Substitutions in a minibinder against a DUF4174 protein

The target was the DUF4174 domain-containing protein from Phaeodactylibacter luteus.

Target sequence: MQRKHCHTKATSMKYLLLSACSFLCGVAVWAQPLRAHLWESRPLILAANRADAPTLQGQLAILTQHQGEVTARDLVVYQIFPEYGLSPSGQELTPQQHAGLLKAYGPFSADQLTVVLIGKDGTVKLRQEGLVAHEALWGLIDGMPMRKIEMQREKKRHGAPGQYSGKSEQF

Starting binder: QESEESQDKLVDNFQELFDEMVQRKATEKELKKQAKYIDDLIDEFYSDFGPKGKKRVDKIKKKLKKILQ

All structures and binding effects below are model predictions, not experimental findings.

Design 1. E16T+F45T was predicted to diminish binding sharply relative to the starting binder, the initial lead. Binder E16, in helix 1, had rested on target P145, and F45, in helix 2, on target I149, Q152 and R153. The variant could not be placed reliably. Losing the large aromatic ring was a plausible cause, but neither substitution was isolated.

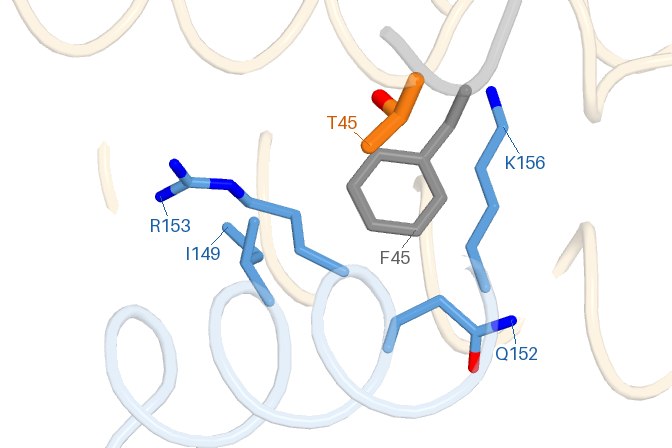
F45T near target I149, Q152 and R153, with the old side chain gray, the new one orange and target residues blue. In every panel, a dashed line is a polar contact in that particular model; only those that persist from model to model count as bonds in the text.

Design 2. With E20I, the modelled interface deteriorated. This helix 1 glutamate had lain near the similarly charged target D121, but also formed a salt bridge with target K125 and touched P145. Isoleucine contacted only D121, so relieving the repulsion apparently did not repay the lost interactions.

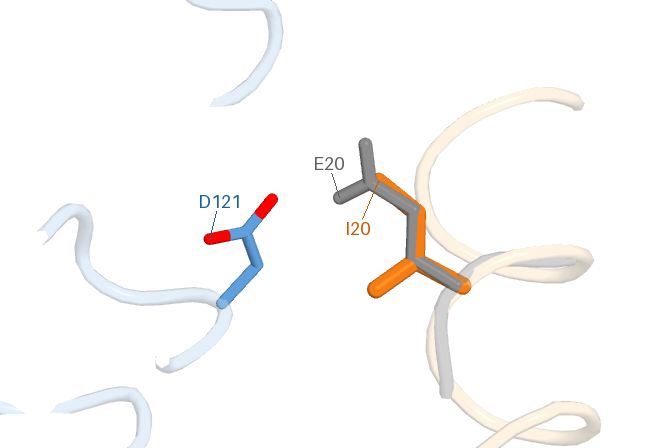
E20I beside target D121, with the old binder laid onto the new pose.

Design 3. E44D caused a large drop in predicted binding. From helix 2, glutamate had formed salt bridges with target R153 and R157. Aspartate kept the R153 bridge and a backbone hydrogen bond to target K156 but lost R157, suggesting that reach mattered as well as charge.

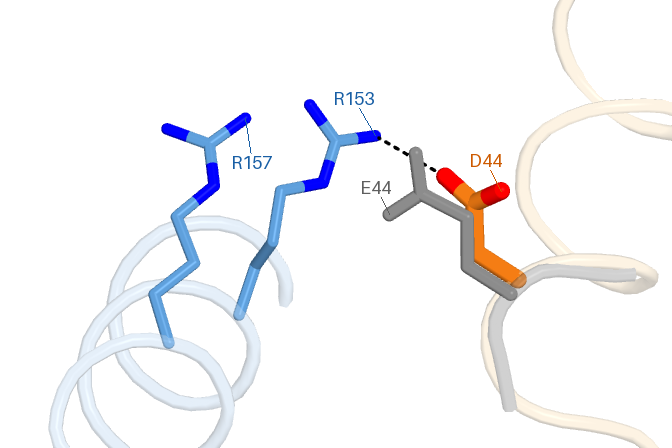
E44D with target R153 and R157.

Design 4. L17F made the modelled interface much worse. The helix 1 leucine had packed against target M146, and phenylalanine touched both M146 and W39. The added contact did not explain the decline, although the rigid ring may have fitted poorly.

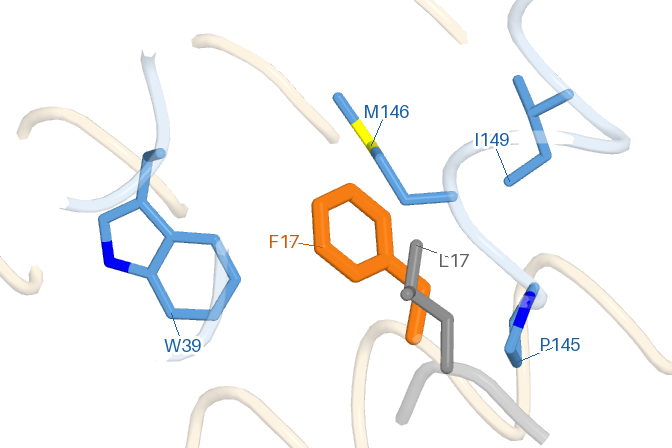
L17F among target W39, P145, M146 and I149.

Design 5. N13S+Q34H was predicted to boost binding and became the current lead. In helix 1, serine retained asparagine's contacts with target P145 and I149 but not K148. In helix 2, histidine lay against target W39, as glutamine had. The binder shifted, bringing its L10 onto target I149. A smaller residue at 13 or a ring beside W39 could have helped, but their effects were not separated.

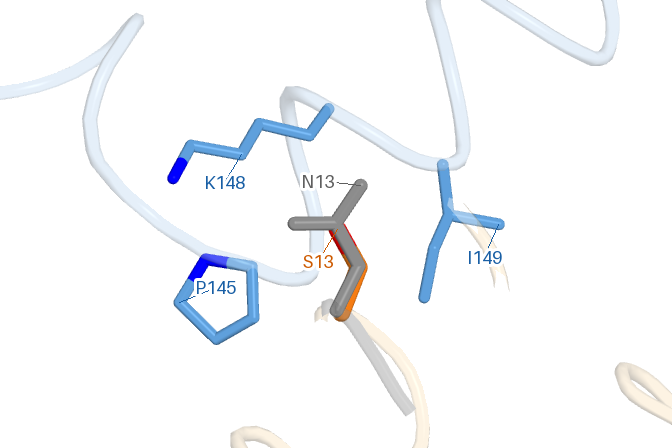
N13S near target P145, K148 and I149.

Design 6. K9I improved the modelled interface and was carried forward. Lysine had made no stable target contact from helix 1, whereas isoleucine packed against target Q152. As the binder moved, its S6 gained hydrogen bonds to target Q152 and K155, and its L17 reached I149. Removing a positive charge near this basic target helix may also have helped.

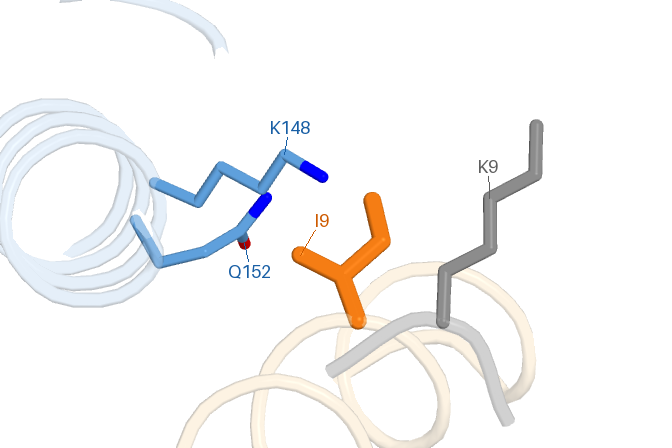
K9I with target K148 and Q152.

Design 7. L17F+E44D was predicted to diminish binding greatly, and no dependable bound arrangement emerged. In the current lead, binder L17 contacted target P145, M146 and I149, while E44 paired with target R153. The result agreed with the effect of each substitution alone.

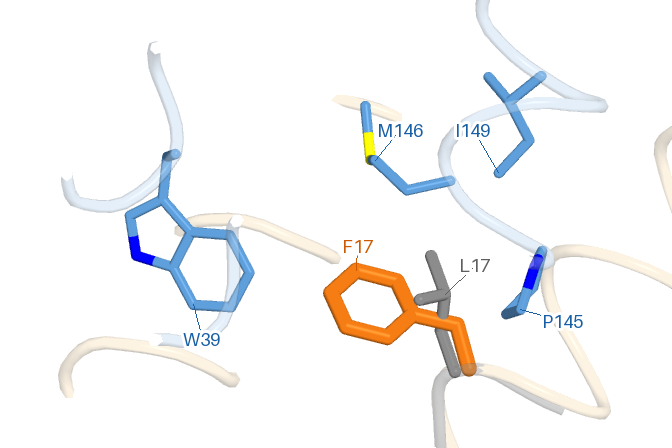
L17F near target W39, P145, M146 and I149, with the variant laid onto the earlier design's pose.

Design 8. Under E16K+Y37W+L41F, the modelled interface deteriorated markedly. Residue 16 still touched target P145, and residue 37, in helix 2, still touched W39 and M146. One turn further along, residue 41 kept target I149 but exchanged M146 for R153. Crowding by the larger rings or the reversed charge at 16 could have been responsible.

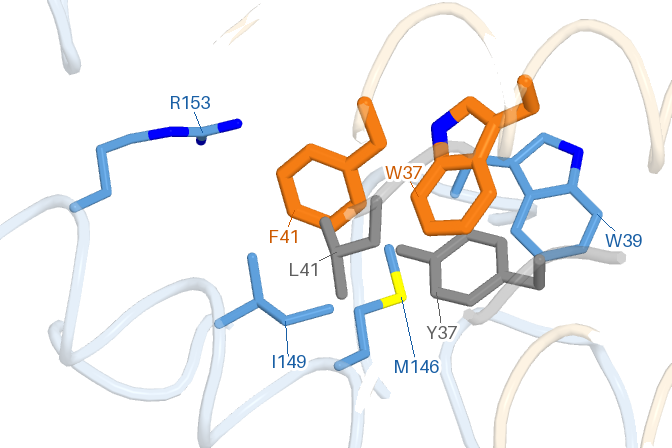
L41F and Y37W among target W39, M146, I149 and R153.

Design 9. E2S+E16D left predicted binding essentially unchanged and was not retained. Binder E2, in the N-terminal loop, had only grazed target K156, and serine made no lasting contact. Aspartate at 16 preserved both the negative charge and the contact with target P145, consistent with a tolerated change.

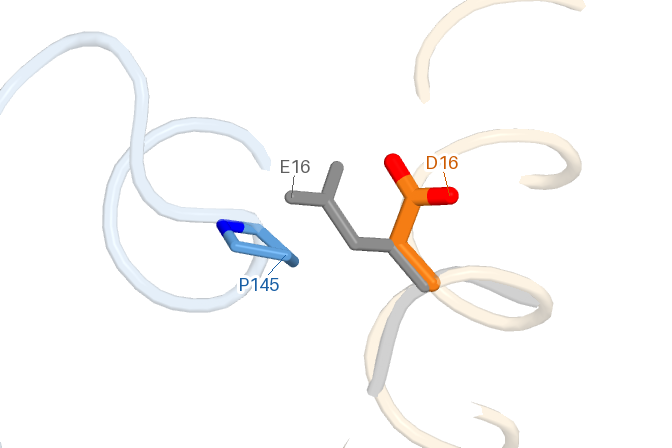
E16D beside target P145, with the old binder laid onto the new pose.

Design 10. H34R+F45M was predicted to diminish binding substantially. Arginine remained against target W39. Methionine touched target Q152 and R153 but lost phenylalanine's contacts with I149 and K156. The binder shifted, losing the S6 hydrogen bonds and I9 packing. A flexible chain may have replaced the ring poorly, though H34R could also have contributed.

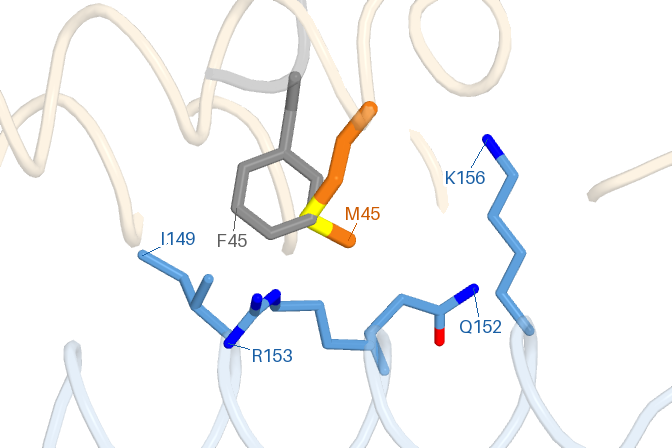
F45M with target I149, Q152, R153 and K156.

Design 11. The modelled interface deteriorated with L10F+R24A. In helix 1, phenylalanine kept leucine's contacts with target I149 and Q152. In the loop between the binder's helices, alanine gave up arginine's hydrogen bond to the target D121 backbone and its packing on T123. Binder M21 and A26 reached target W39, apparently without offsetting these losses and those at binder S6 and I9.

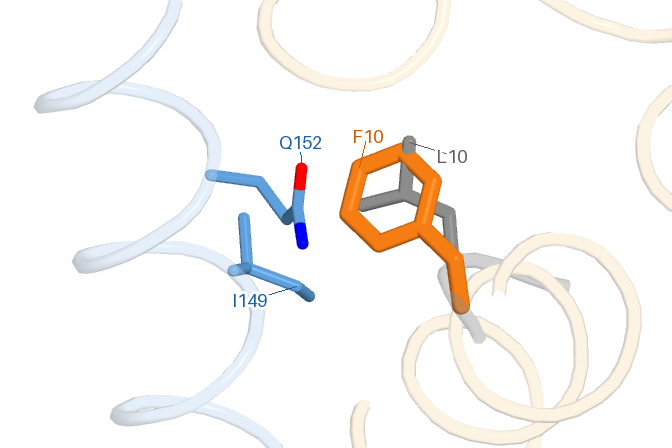
L10F beside target I149 and Q152.

Design 12. For L10V+L17F, predicted binding fell steeply. Both positions lost target I149: valine retained only Q152, and phenylalanine contacted W39, P145 and M146. The binder's S6 and I9 contacts also disappeared. Since L17F alone had been damaging, the effect of L10V remained uncertain.

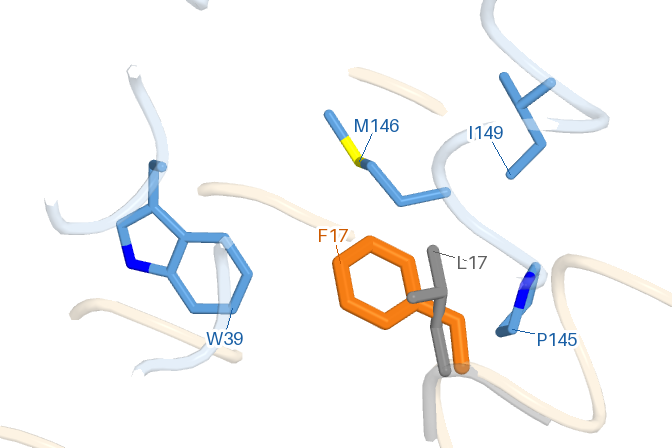
L17F among target W39, P145, M146 and I149, with the old binder laid onto the new pose.

Design 13. F45N made the modelled interface deteriorate severely. Asparagine formed a hydrogen bond with target R153 but no longer packed on I149 or K156. The binder moved, its L17 left target I149 and its S6 hydrogen bonds broke. Together with the threonine and methionine variants, this suggested that position 45 needed a broad hydrophobic face.

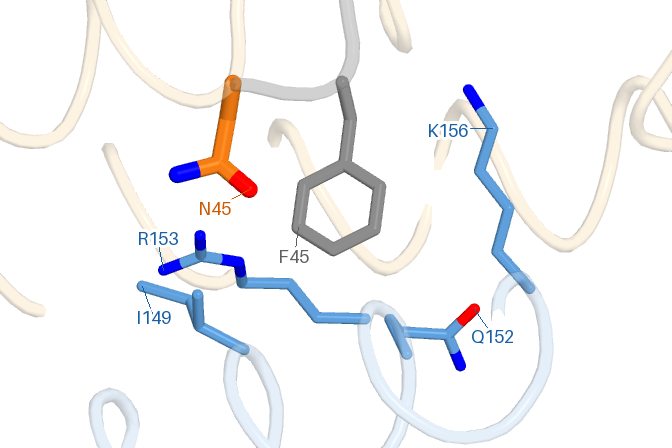
F45N with target I149, Q152, R153 and K156.

Design 14. E16W was predicted to diminish binding. Despite its size, tryptophan contacted only target P145, as glutamate had, while binder L17 lost target I149. Added bulk or the missing negative charge may have been unfavorable, consistent with the tolerance of aspartate.

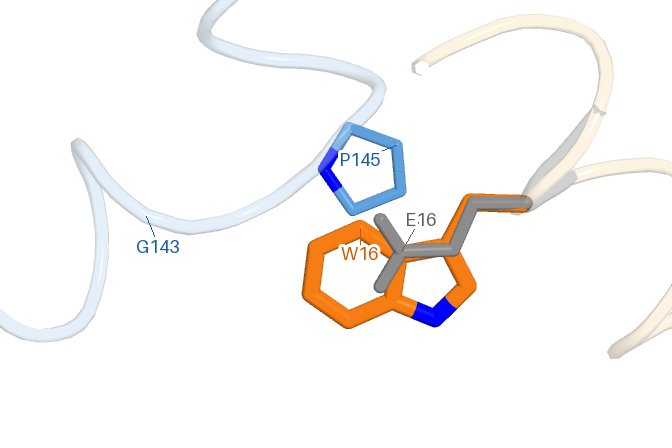
E16W near target G143 and P145, with the old binder laid onto the new pose.

Design 15. L17S+R24W produced a far poorer modelled interface. Serine kept target M146 but lost P145 and I149. Tryptophan lay against target L38, D121 and G122 without arginine's backbone hydrogen bond. New salt bridges from binder E30 and K33 to target R35 and E40 evidently did not compensate, although the cost could not be assigned to either substitution.

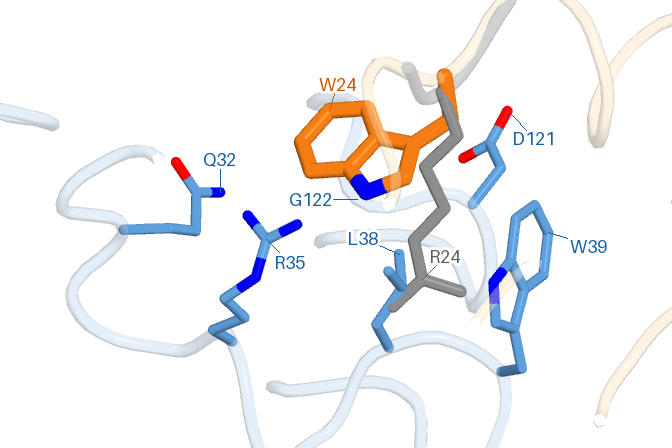
R24W near target L38, D121 and G122, with the old binder laid onto the new pose.

Design 16. K25N+K33F+Y37F was predicted to boost binding and became the current lead. Loop residue 25 had no stable target contact before or after. In helix 2, K33 had sat near the positively charged target R35, whereas phenylalanine packed against target W30, L38 and W39. F37 kept tyrosine's contacts with W39 and M146. Binder L17 also reached target W39, and H34 hydrogen-bonded to it. Trading repulsion for hydrophobic packing at 33 was the likeliest explanation, but was not tested alone.

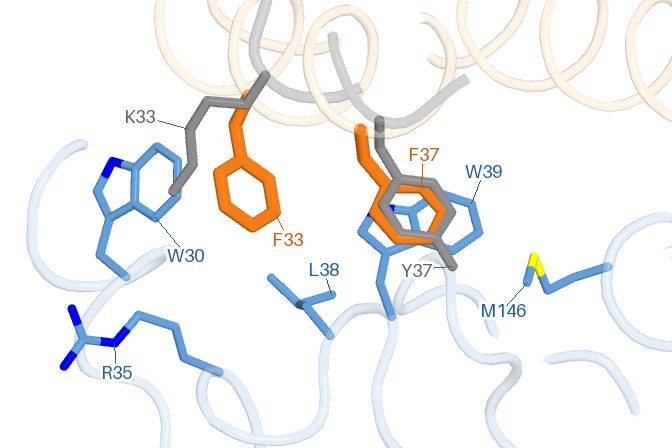
Y37F and K33F with target W30, R35, L38, W39 and M146.

Design 17. L17I had little effect on predicted binding, and leucine was kept. Isoleucine held target P145 and M146 while losing W39 and I149. Given the phenylalanine and serine variants, a medium-sized aliphatic side chain seemed to matter more than the exact contacts.

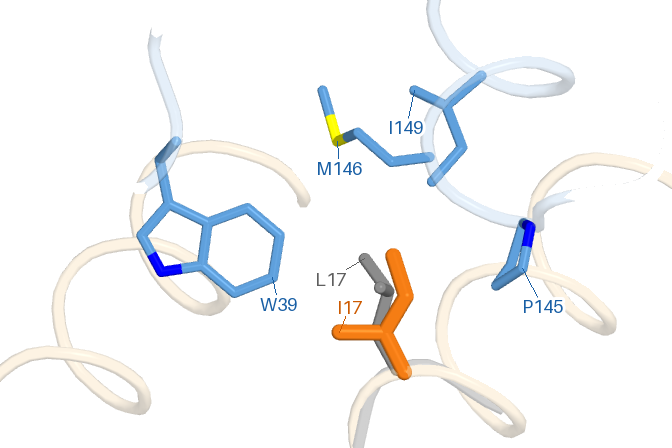
L17I among target W39, P145, M146 and I149, with the old binder laid onto the new pose.

Design 18. With E20Y+F33Y+H34M, the modelled interface deteriorated greatly. Y20 touched target P145 and removed the like-charge pairing with D121. Y33 kept target L38 and W39 but lost W30, and M34 stayed against W39 without histidine's hydrogen bond. These losses around the target tryptophans may have contributed, as may replacing E20, which had been unfavorable in design 2.

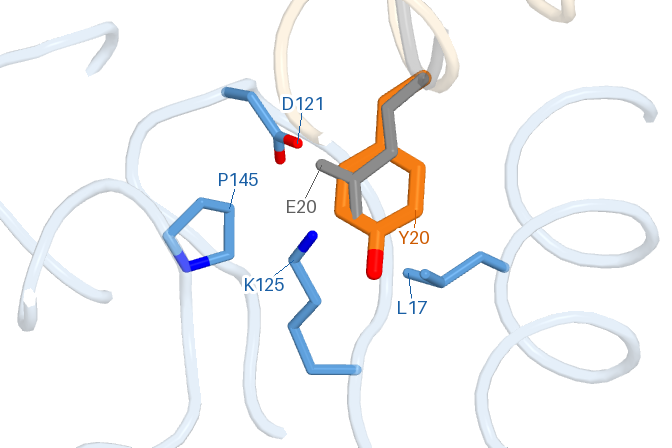
E20Y near target D121, K125 and P145, with the old binder laid onto the new pose.

Design 16 was the best overall, carrying K9I+N13S+K25N+K33F+Q34H+Y37F. Its interface was modelled with confidence, and its predicted binding far exceeded that of the starting binder.

Final binder: QESEESQDILVDSFQELFDEMVQRNATEKELKFHAKFIDDLIDEFYSDFGPKGKKRVDKIKKKLKKILQ

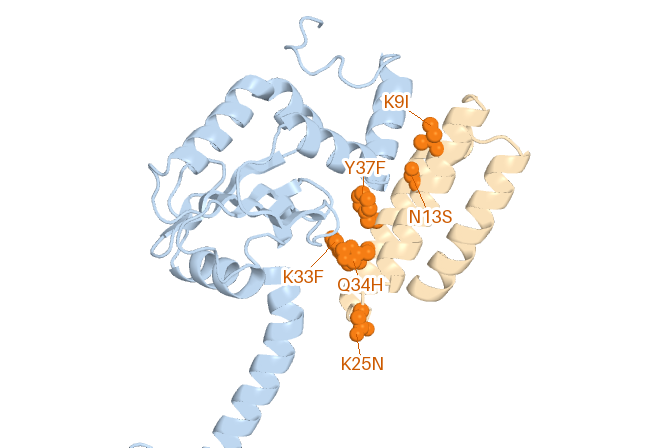
The final complex, with the target pale blue, the binder pale orange and side chains that differ from the start as orange spheres.

The predictions favored hydrophobic coverage of target P145, M146 and I149, with leucine or isoleucine at binder position 17 and phenylalanine at 45. Binder L10, F14 and L41 completed this surface alongside a small S13. Around target W30, L38 and W39, the favored combination was F33, H34 and F37. Along the target's basic helix, it was I9 against Q152, S6 hydrogen-bonded to Q152 and K155, a full-length glutamate at 44 for R153, and D48 paired with K156. An acidic residue at 16, glutamate at 20 and arginine at 24 also appeared worth keeping, though R24 was only replaced alongside other substitutions.

The predictions argued against phenylalanine at 17, tryptophan at 16, shortening E44 and removing the ring at 45. The lysines at 9 and 33, on a binder facing basic target residues, appeared better replaced by hydrophobic side chains. Elsewhere, added bulk or new contacts often accompanied weaker predicted binding, particularly when packing on target I149 was lost.